Interviewer: The target is a DUF4347 domain-containing protein from Enterobacterales.

Target sequence: MILIVCTDDPELEHVASASMAQYQSVFKSSYKIFHSELRLLEQNENLFIISHGAFQGDNDRPVIGDKAQAFYVNGDTLYLNVKSIFPPGYTGNVYIDACESADSTEVLLSFAQTFYLELHADSPASKVFGLTGVSSGLIPLPDNTAWVNVSLENQ

Starting nanobody, numbered sequentially: QVQLQESGGGLVQPGGSLRLSCAASGRTFSDYFMSWFRQAPGKEREFVATAAKSGSGTFYADSVQGRFTVSRDNAKNTVYLQMNSLKPEDTAVYYCAIGESGGSESDALYWGQGTQVTVSS

Modelled complex:
């Protein structure tokens, strides 16, 4: 499932449609969080979150949301808002395709890490991946080395 | 024609609760998102919460998650905001909005006039 986490963004809609067109075996459905009633994920279905990201975008906290706009959300709040789409015993992985979604410091967790900590409490078998720095182009395939596994960072 | 009327605002102590209502008239909005925004003095208007068409699809801003609950009654063409554990930072004018999307101020088609919520000891 592709999930677009923005209000209205033609650029991200194009990224979703182009990724589905090019890699139909990987990207099978696309939803916009503010325009769609979301469906339940399958037990092992991967979730691809696409958005615009900023590591210190909201009072020095990592957020995703609109490119230039009033809507932003942090990782734990995003999970709490969408947690009903995760079936009991969910084993799929979450890929957060947003700028700086895996950026962190010794004292500040990444967006992807804050999402992971909430997801892990409900779905301990699932992994979360983010991207460091700039994100652009089509959604990277799951085997792309650009994905940072935040589930492996020392907790 | 189309009118949105908010109600339920007022003065409340910290830790208190309020329930806002927004009744829409002039047409049916069952196929639209119904949303709450707020504007504090000297700040830009911000997203609070939205309810999708069925009312089961909800989304909350960081600042209100776990404290506020949005709901809707499509038969009454009405959206509600239950506000619990209120803080002084929740002091604002609360606006209801109706549009094809839930999170964008610019995508809202219709706005209410607003209702004042003041949280002060």
């Amino acid at each position: 499932m592709i999930l677009i986490v923005c209000t209205d963004d033609p650029e991200l809609e194009h990224v979703a449609s182009a990724s589905m067109a090019q890699y139909q075996s990987v990207f099978k459905s696309s939803y916009k969080i503010f325009h769609s009633e979301l469906r339940l994920l399958e037990q092992n279905e991967n979730l691809f979150i696409i958005s615009h990201g900023a590591f210190q975008g909201d009072n020095d906290r990592p957020v995703i949301g609109d490119k230039a706009q009033a809507f932003y959300v942090n990782g734990d709040t995003l999970y709490l808002n969408v947690k009903s789409i995760f079936p009991p015993g969910y084993t799929g992985n979450v890929y957060i395709d947003a700028c700086e979604s895996a950026d962190s410091t010794e004292v500040l967790l990444s967006f992807a890490q804050t999402f992971y900590l909430e997801l892990h409490a409900d779905s301990p078998a699932s992994k979360v991946f983010g991207l460091t720095g700039v994100s652009s182009g089509l959604i990277p395939l799951p085997d792309n080395t650009a994905w940072v596994n935040v589930s492996l960072e020392n907790q | 024609q189309v009118q949105l009327q908010e109600s339920g605002g007022g003065l409340v102590q910290p830790g208190g609760s309020l329930r806002l209502s927004c009744a829409a008239s002039g047409r049916t909005f069952s196929d639209y998102f119904m949303s709450w925004f707020r504007q504090a003095p000297g700040k830009e208007r911000e997203f609070v919460a939205t309810a999708a068409k069925s009312g089961s699809g909800t989304f909350y801003a960081d600042s209100v998650q776990g404290r506020f609950t949005v709901s809707r009654d499509n038969a009454k063409n009405t959206v509600y905001l239950q506000m619990n554990s209120l803080k002084p930072e929740d002091t604002a004018v609360y606006y209801c909005a109706i549009g094809e999307s839930g999170g964008s101020e610019s995508d809202a088609l219709y706005w209410g006039q607003g209702t004042q919520v003041t949280v002060s000891s």

Designer: The structures and binding changes here all come from a computational model, and none is measured.

Interviewer: Take G to L at position 103 and S to D at position 104, in the binder's CDR3. G103 grazes the target's T7, F34 and F71, and S104 rests against T7. Should this variant be predicted to bind worse than the starting sequence?

Designer: Yes, worse, so it is dropped. The model finds no reliable pose, leaving no new contacts to read. Leucine may crowd the loop, or aspartate may be unwelcome near the target's acidic D8.

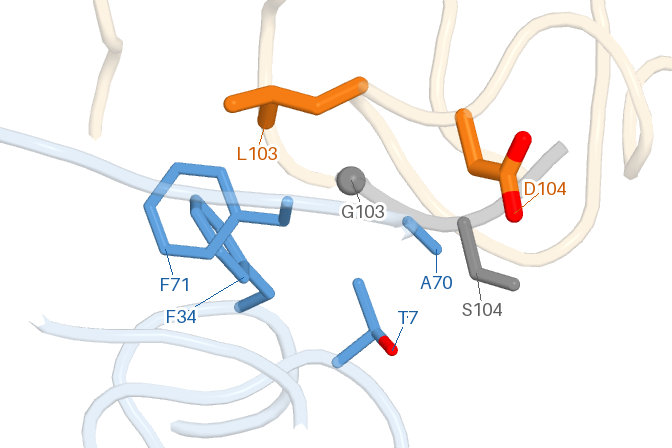
G to L at 103 and S to D at 104 near target T7, F34, A70 and F71, with old side chains gray, new ones orange and target residues blue. Dashes in these pictures mark polar contacts in a single prediction; the text follows the consensus of the predictions, so the two can differ.

Interviewer: Try S to A at position 54, in CDR2, with G to R at position 102, in CDR3. S54 hydrogen-bonds to target E37, and G102 pairs backbone to backbone with target F34. True or false: predicted binding is less tight.

Designer: True, by a wide margin, and again the pose is uncertain. Alanine lacks serine's hydrogen-bonding hydroxyl, and arginine may not fit where glycine brings the backbones together. Either could be responsible.

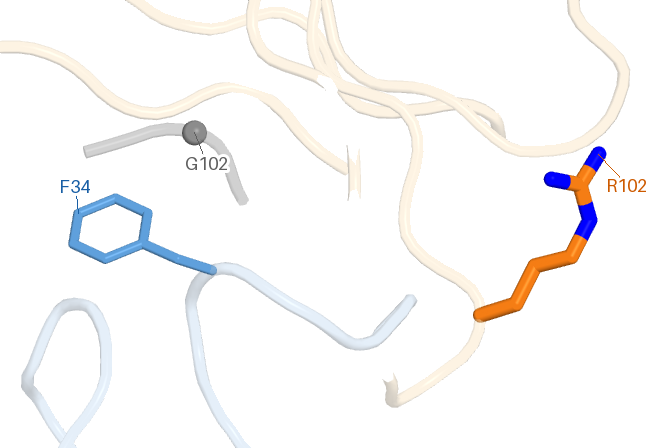
G to R at 102 beside target F34, with the variant laid onto the earlier design's pose.

Interviewer: Do F to W at position 33, in CDR1, and A to G at position 52, in CDR2, weaken the modelled interaction? F33 lies against the target's F34 and H35, while A52 just brushes its E37.

Designer: No, it is predicted to tighten, and this variant becomes the parent sequence. W33 keeps that packing and adds a hydrogen bond to the backbone of F34, while G52 makes no lasting contact. Tryptophan's broad ring and NH donor offer a plausible explanation, though the swaps aren't separated.

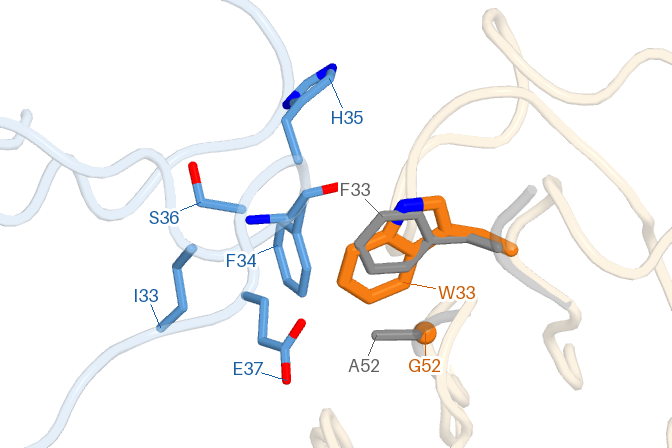
F to W at 33 and A to G at 52, with target residues I33 through E37.

Interviewer: The binder's G57, in CDR2, has no consistent contact with the target. Should I expect G to Q at position 57 to leave binding intact, or change it?

Designer: Change it for the better, the model says, so Q57 joins the parent sequence. Glutamine reaches the target's L38 and settles against it, probably adding contact surface where glycine had no side chain to offer.

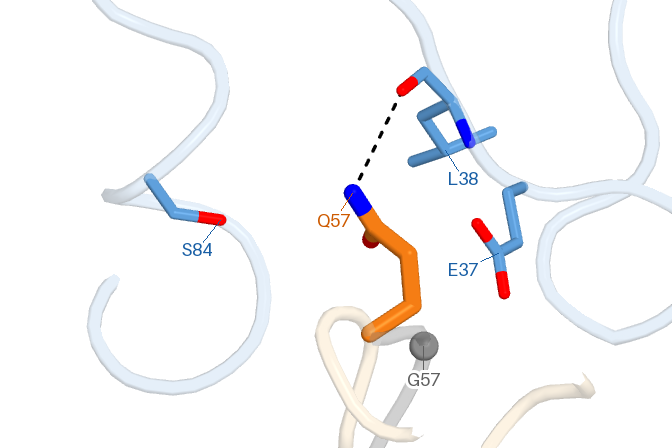
G to Q at 57, with target E37, L38 and S84.

Interviewer: In CDR2, K53 hydrogen-bonds through its backbone to target E37. How would K to W at position 53 change the interaction?

Designer: It is predicted to weaken it, so lysine stays. W53 keeps the backbone bond and leans on the target's S36 and E37, and the binder's F47 gains contact with target F34. Those gains don't explain the decline. Losing a positive charge near E37 might contribute.

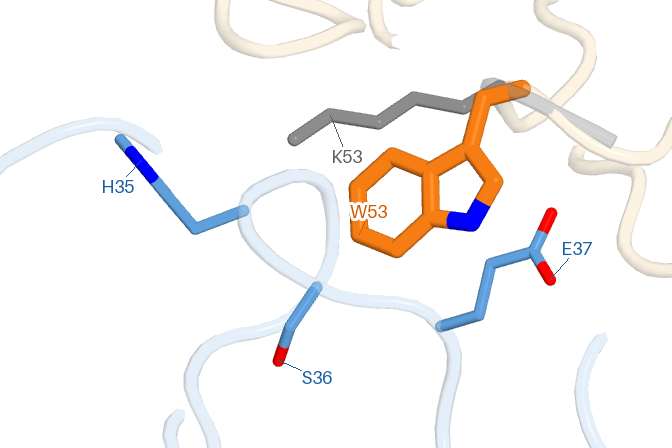
K to W at 53, with target H35, S36 and E37.

Interviewer: Judge T to H at position 50, in CDR2, with S to Y at position 101, in CDR3. T50 sits against target F34, which S101 only skims. Does predicted binding drop?

Designer: Yes, steeply, and neither swap is kept. H50 hydrogen-bonds to the backbone of F34, and Y101 spreads over target H35, S36 and E37. But the binder loses W33's packing on F34, G102's backbone bond to it, and a hydrogen bond from D62 to target N74. The larger side chains seem to make their contacts by displacing established ones.

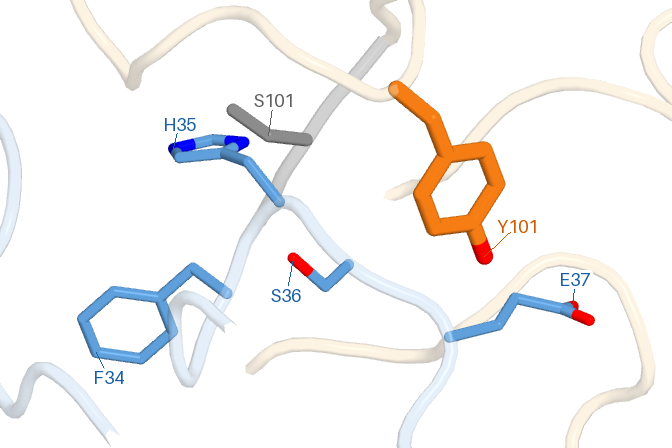
S to Y at 101, with target F34 through E37 and the old binder laid onto the new pose.

Interviewer: Consider G to S at position 52 and F to L at position 59, both in CDR2. G52 hardly meets target E37, and F59 contacts the target's I33, F34, F71, V73, L78 and N81. Should the variant bind worse than the parent sequence?

Designer: No, it is expected to bind better, and both swaps carry forward. S52 hydrogen-bonds to E37. L59 retains only I33, F34 and N81, while the binder's F47 picks up F34. The hydroxyl may suit the carboxylate, and the smaller hydrophobic residue may let the surfaces settle together, but I can't divide the credit.

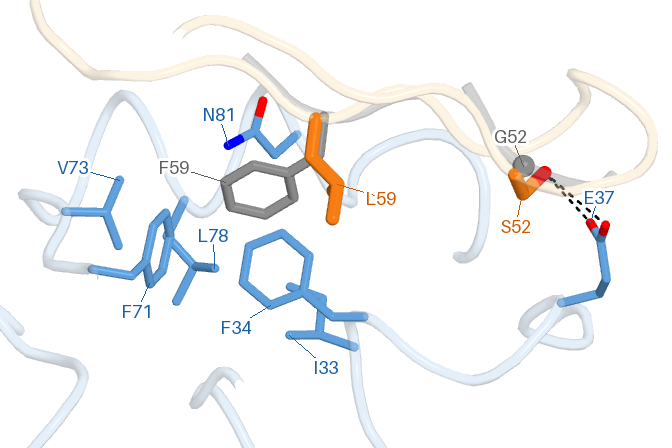
G to S at 52 and F to L at 59, with target I33, F34, E37, F71, V73, L78 and N81.

Interviewer: Now W to V at position 33 and S to Y at position 101. In the parent sequence, W33 covers the target's F34, H35 and S36, and S101 touches H35. True or false: this variant is modelled to bind less tightly.

Designer: True, far less tightly. V33 scarcely reaches F34, and Y101 simply contacts H35 as serine did. Valine probably leaves the ring's space unfilled. Tyrosine at 101 also appeared in the earlier steep drop, so it is suspect too.

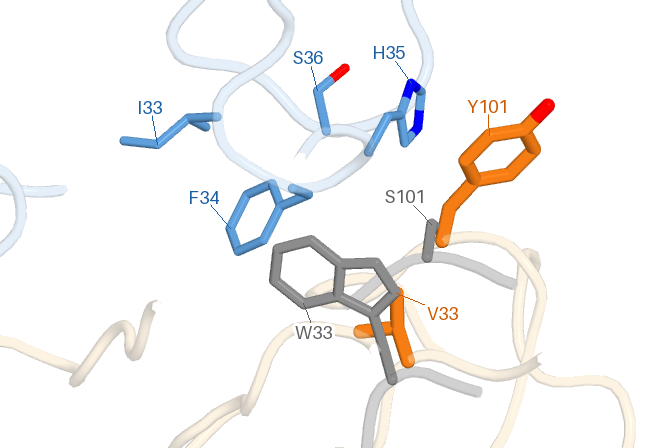
W to V at 33 and S to Y at 101, with target I33 through S36.

Interviewer: Do W to E at position 33 and D to Q at position 107 weaken the interaction? W33 has those same contacts, and D107, in CDR3, sits near the target's like-charged D8.

Designer: Yes, the prediction is weaker. E33 keeps only F34, and Q107 is nearly out of reach of D8. The binder's Q57 and E100 gain hydrogen bonds to target L38 and H35, but G102 loses its backbone bond. Removing the repulsion apparently can't make up for putting an acid in place of the ring.

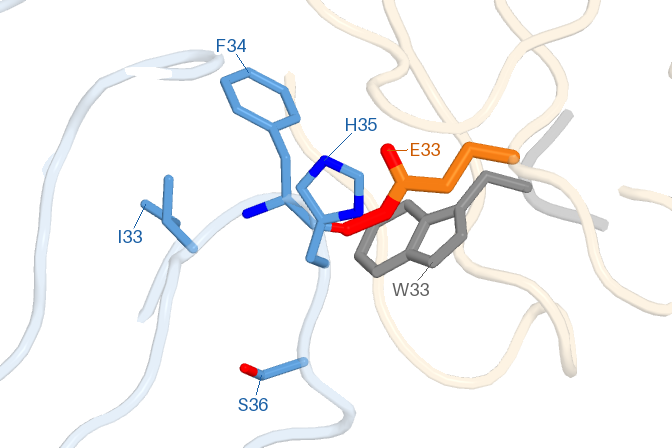
W to E at 33, with target I33 through S36.

Interviewer: What about W to R at position 33 with S to G at position 104? W33 still spans target F34 through S36, and S104 rests on target T7. Should I expect binding to hold or change?

Designer: Expect a large change for the worse. R33 contacts F34 and hydrogen-bonds to the backbones of F34 and S36, while G104 only grazes T7 and F34. In CDR3, S101 leaves target H35 and G102 loses its backbone bond. Arginine's hydrogen bonds may be a poor substitute for a flat aromatic face, and the extra glycine may loosen the loop.

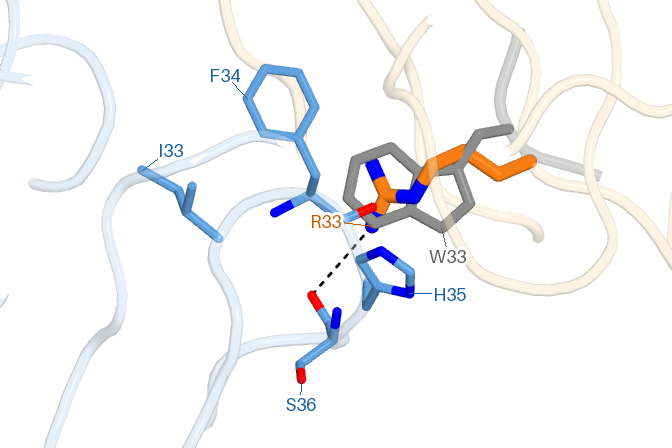
W to R at 33, with target I33 through S36.

Interviewer: How would Q to E at position 57 and D to R at position 107 change things? Q57 leans on target L38, and D107 is near target D8.

Designer: They would weaken modelled binding. R107 does form a salt bridge with D8, but E57 shifts from L38 to target E37, and the binder's K53 loses its backbone bond to E37. Putting an acid against that glutamate may cost more than the salt bridge earns.

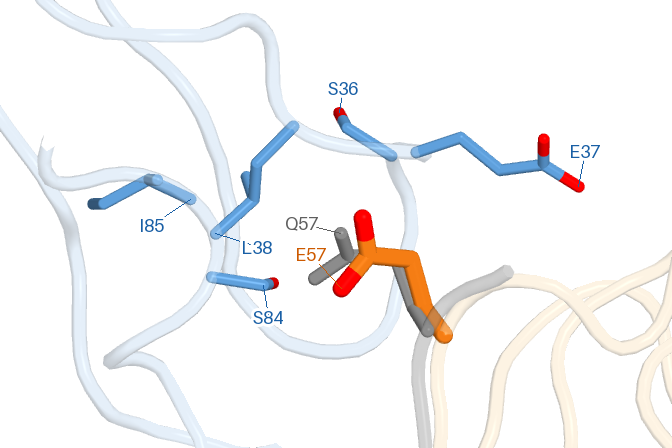
Q to E at 57, with target S36, E37, L38, S84 and I85.

Interviewer: Judge L to N at position 59 with G to N at position 103. L59 meets the target's I33, F34 and N81, and G103 brushes its T7 and F34. Does binding drop?

Designer: Yes, it drops in the model. N59 has the same neighbours, N103 presses against target T7, F34 and F71, and Q57 gains a hydrogen bond to the backbone of N81. However, the binder's F47 loses F34. Polar amides probably fit this largely hydrophobic patch poorly, even when they touch it.

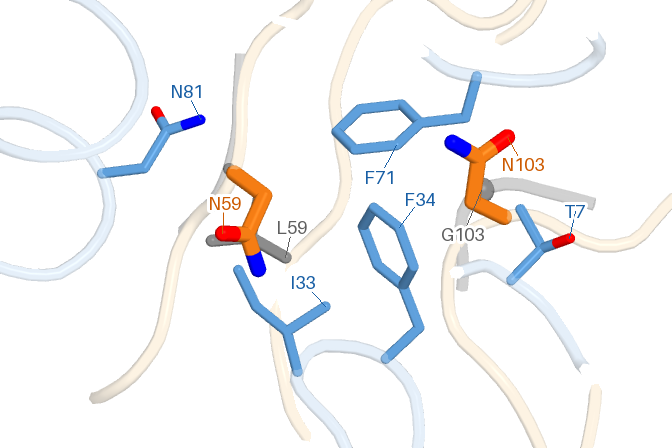
L to N at 59 and G to N at 103, with target T7, I33, F34, F71 and N81.

Interviewer: Take Q to N at position 57, the residue on target L38, and D to S at position 107, the one near target D8. Should this variant bind worse than the parent sequence?

Designer: No, the prediction is about the same, and the parent sequence stands. N57 keeps L38 and hydrogen-bonds to the backbones of target I33 and S36. S107 has no stable contact, and S101 gains a hydrogen bond to target H35. A shorter amide seems acceptable at 57, and removing the charge at 107 brings no evident benefit, unless the effects cancel.

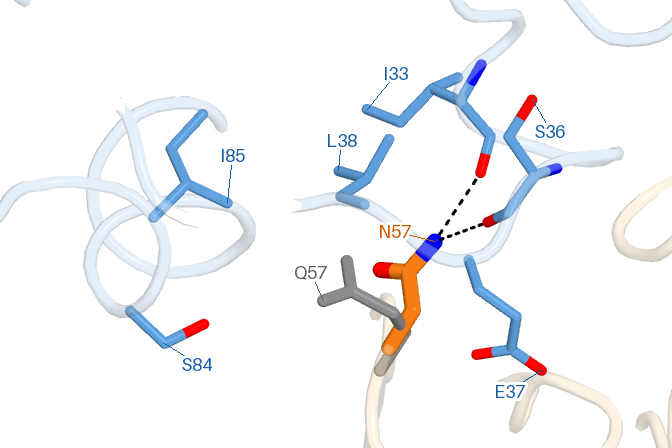
Q to N at 57, with target I33, S36, E37, L38, S84 and I85.

Interviewer: True or false: W to I at position 33 alone, replacing the ring that covers target F34, H35 and S36, makes predicted binding less tight.

Designer: True, so tryptophan stays. The binder's isoleucine reaches only H35, though S101 gains a hydrogen bond to that histidine. This isolates position 33 and suggests that being hydrophobic isn't enough there: the breadth of the ring probably matters.

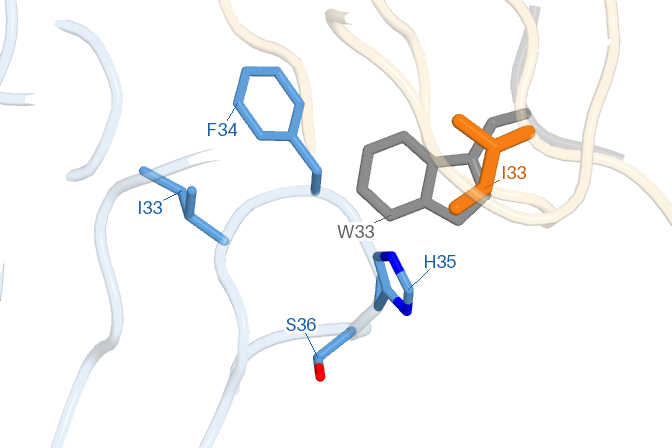
W to I at 33, with target I33 through S36.

Interviewer: Do K to W at position 53 and S to T at position 56 weaken the interaction? Both old CDR2 residues hydrogen-bond to target E37, K53 through its backbone.

Designer: No, it is predicted to tighten, and both are kept. W53 lies against target S36 and E37 and hydrogen-bonds to E37, T56 preserves serine's bond, and Q57 gains one to the backbone of target L38. W53 alone fared worse earlier, but the parent sequence has since acquired S52 and L59. Those or T56 may help seat the ring, so the gain can't be assigned to either swap.

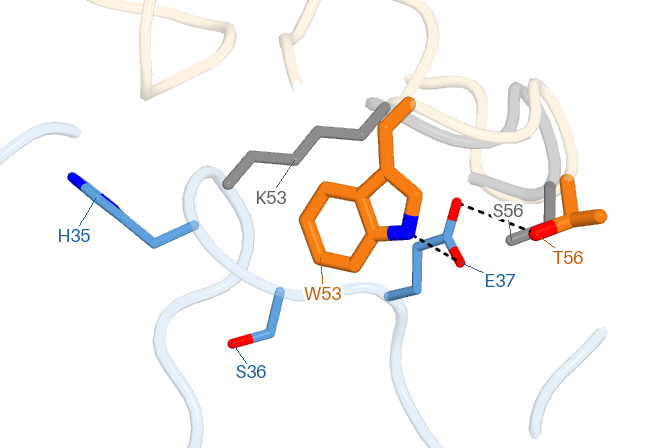
K to W at 53 and S to T at 56, with target H35, S36 and E37.

Interviewer: Which design is best overall?

Designer: That one, carrying W33, S52, W53, T56, Q57 and L59. It is predicted to bind far better than the start, with a confidently modelled interface.

Final sequence: QVQLQESGGGLVQPGGSLRLSCAASGRTFSDYWMSWFRQAPGKEREFVATASWSGTQTLYADSVQGRFTVSRDNAKNTVYLQMNSLKPEDTAVYYCAIGESGGSESDALYWGQGTQVTVSS

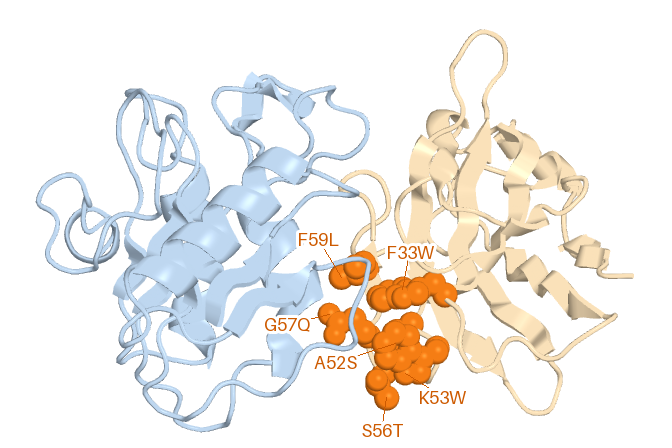
The final complex, with the target pale blue, the binder pale orange and side chains that differ from the start as orange spheres.

Interviewer: What does this target want from a binder?

Designer: The predictions favor a close fit along the target's loop from I33 to L38. That means a broad aromatic at binder position 33, with tryptophan in the best design, and hydrophobic F47 and L59 against target F34. Target E37 suits neutral hydrogen-bond donors at 52, 54 and 56, and L38 suits a neutral amide at 57. Tryptophan at 53 appears to depend on its surroundings.

They also favor leaving T50 and the small CDR3 residues at 101 to 104 alone, preserving G102's backbone bond to F34, though those positions only changed in paired swaps. The framework's Y60, D62 and Q65 contact the target's N74, T77, L80 and N81 between them, but were never varied.

The predictions argue against aliphatic or charged residues at 33 and, less directly, an acid at 57 or a polar residue at 59. No variant that removes the like charge at 107 comes out ahead, and new contacts seem a poor trade when they disturb the existing fit around target F34.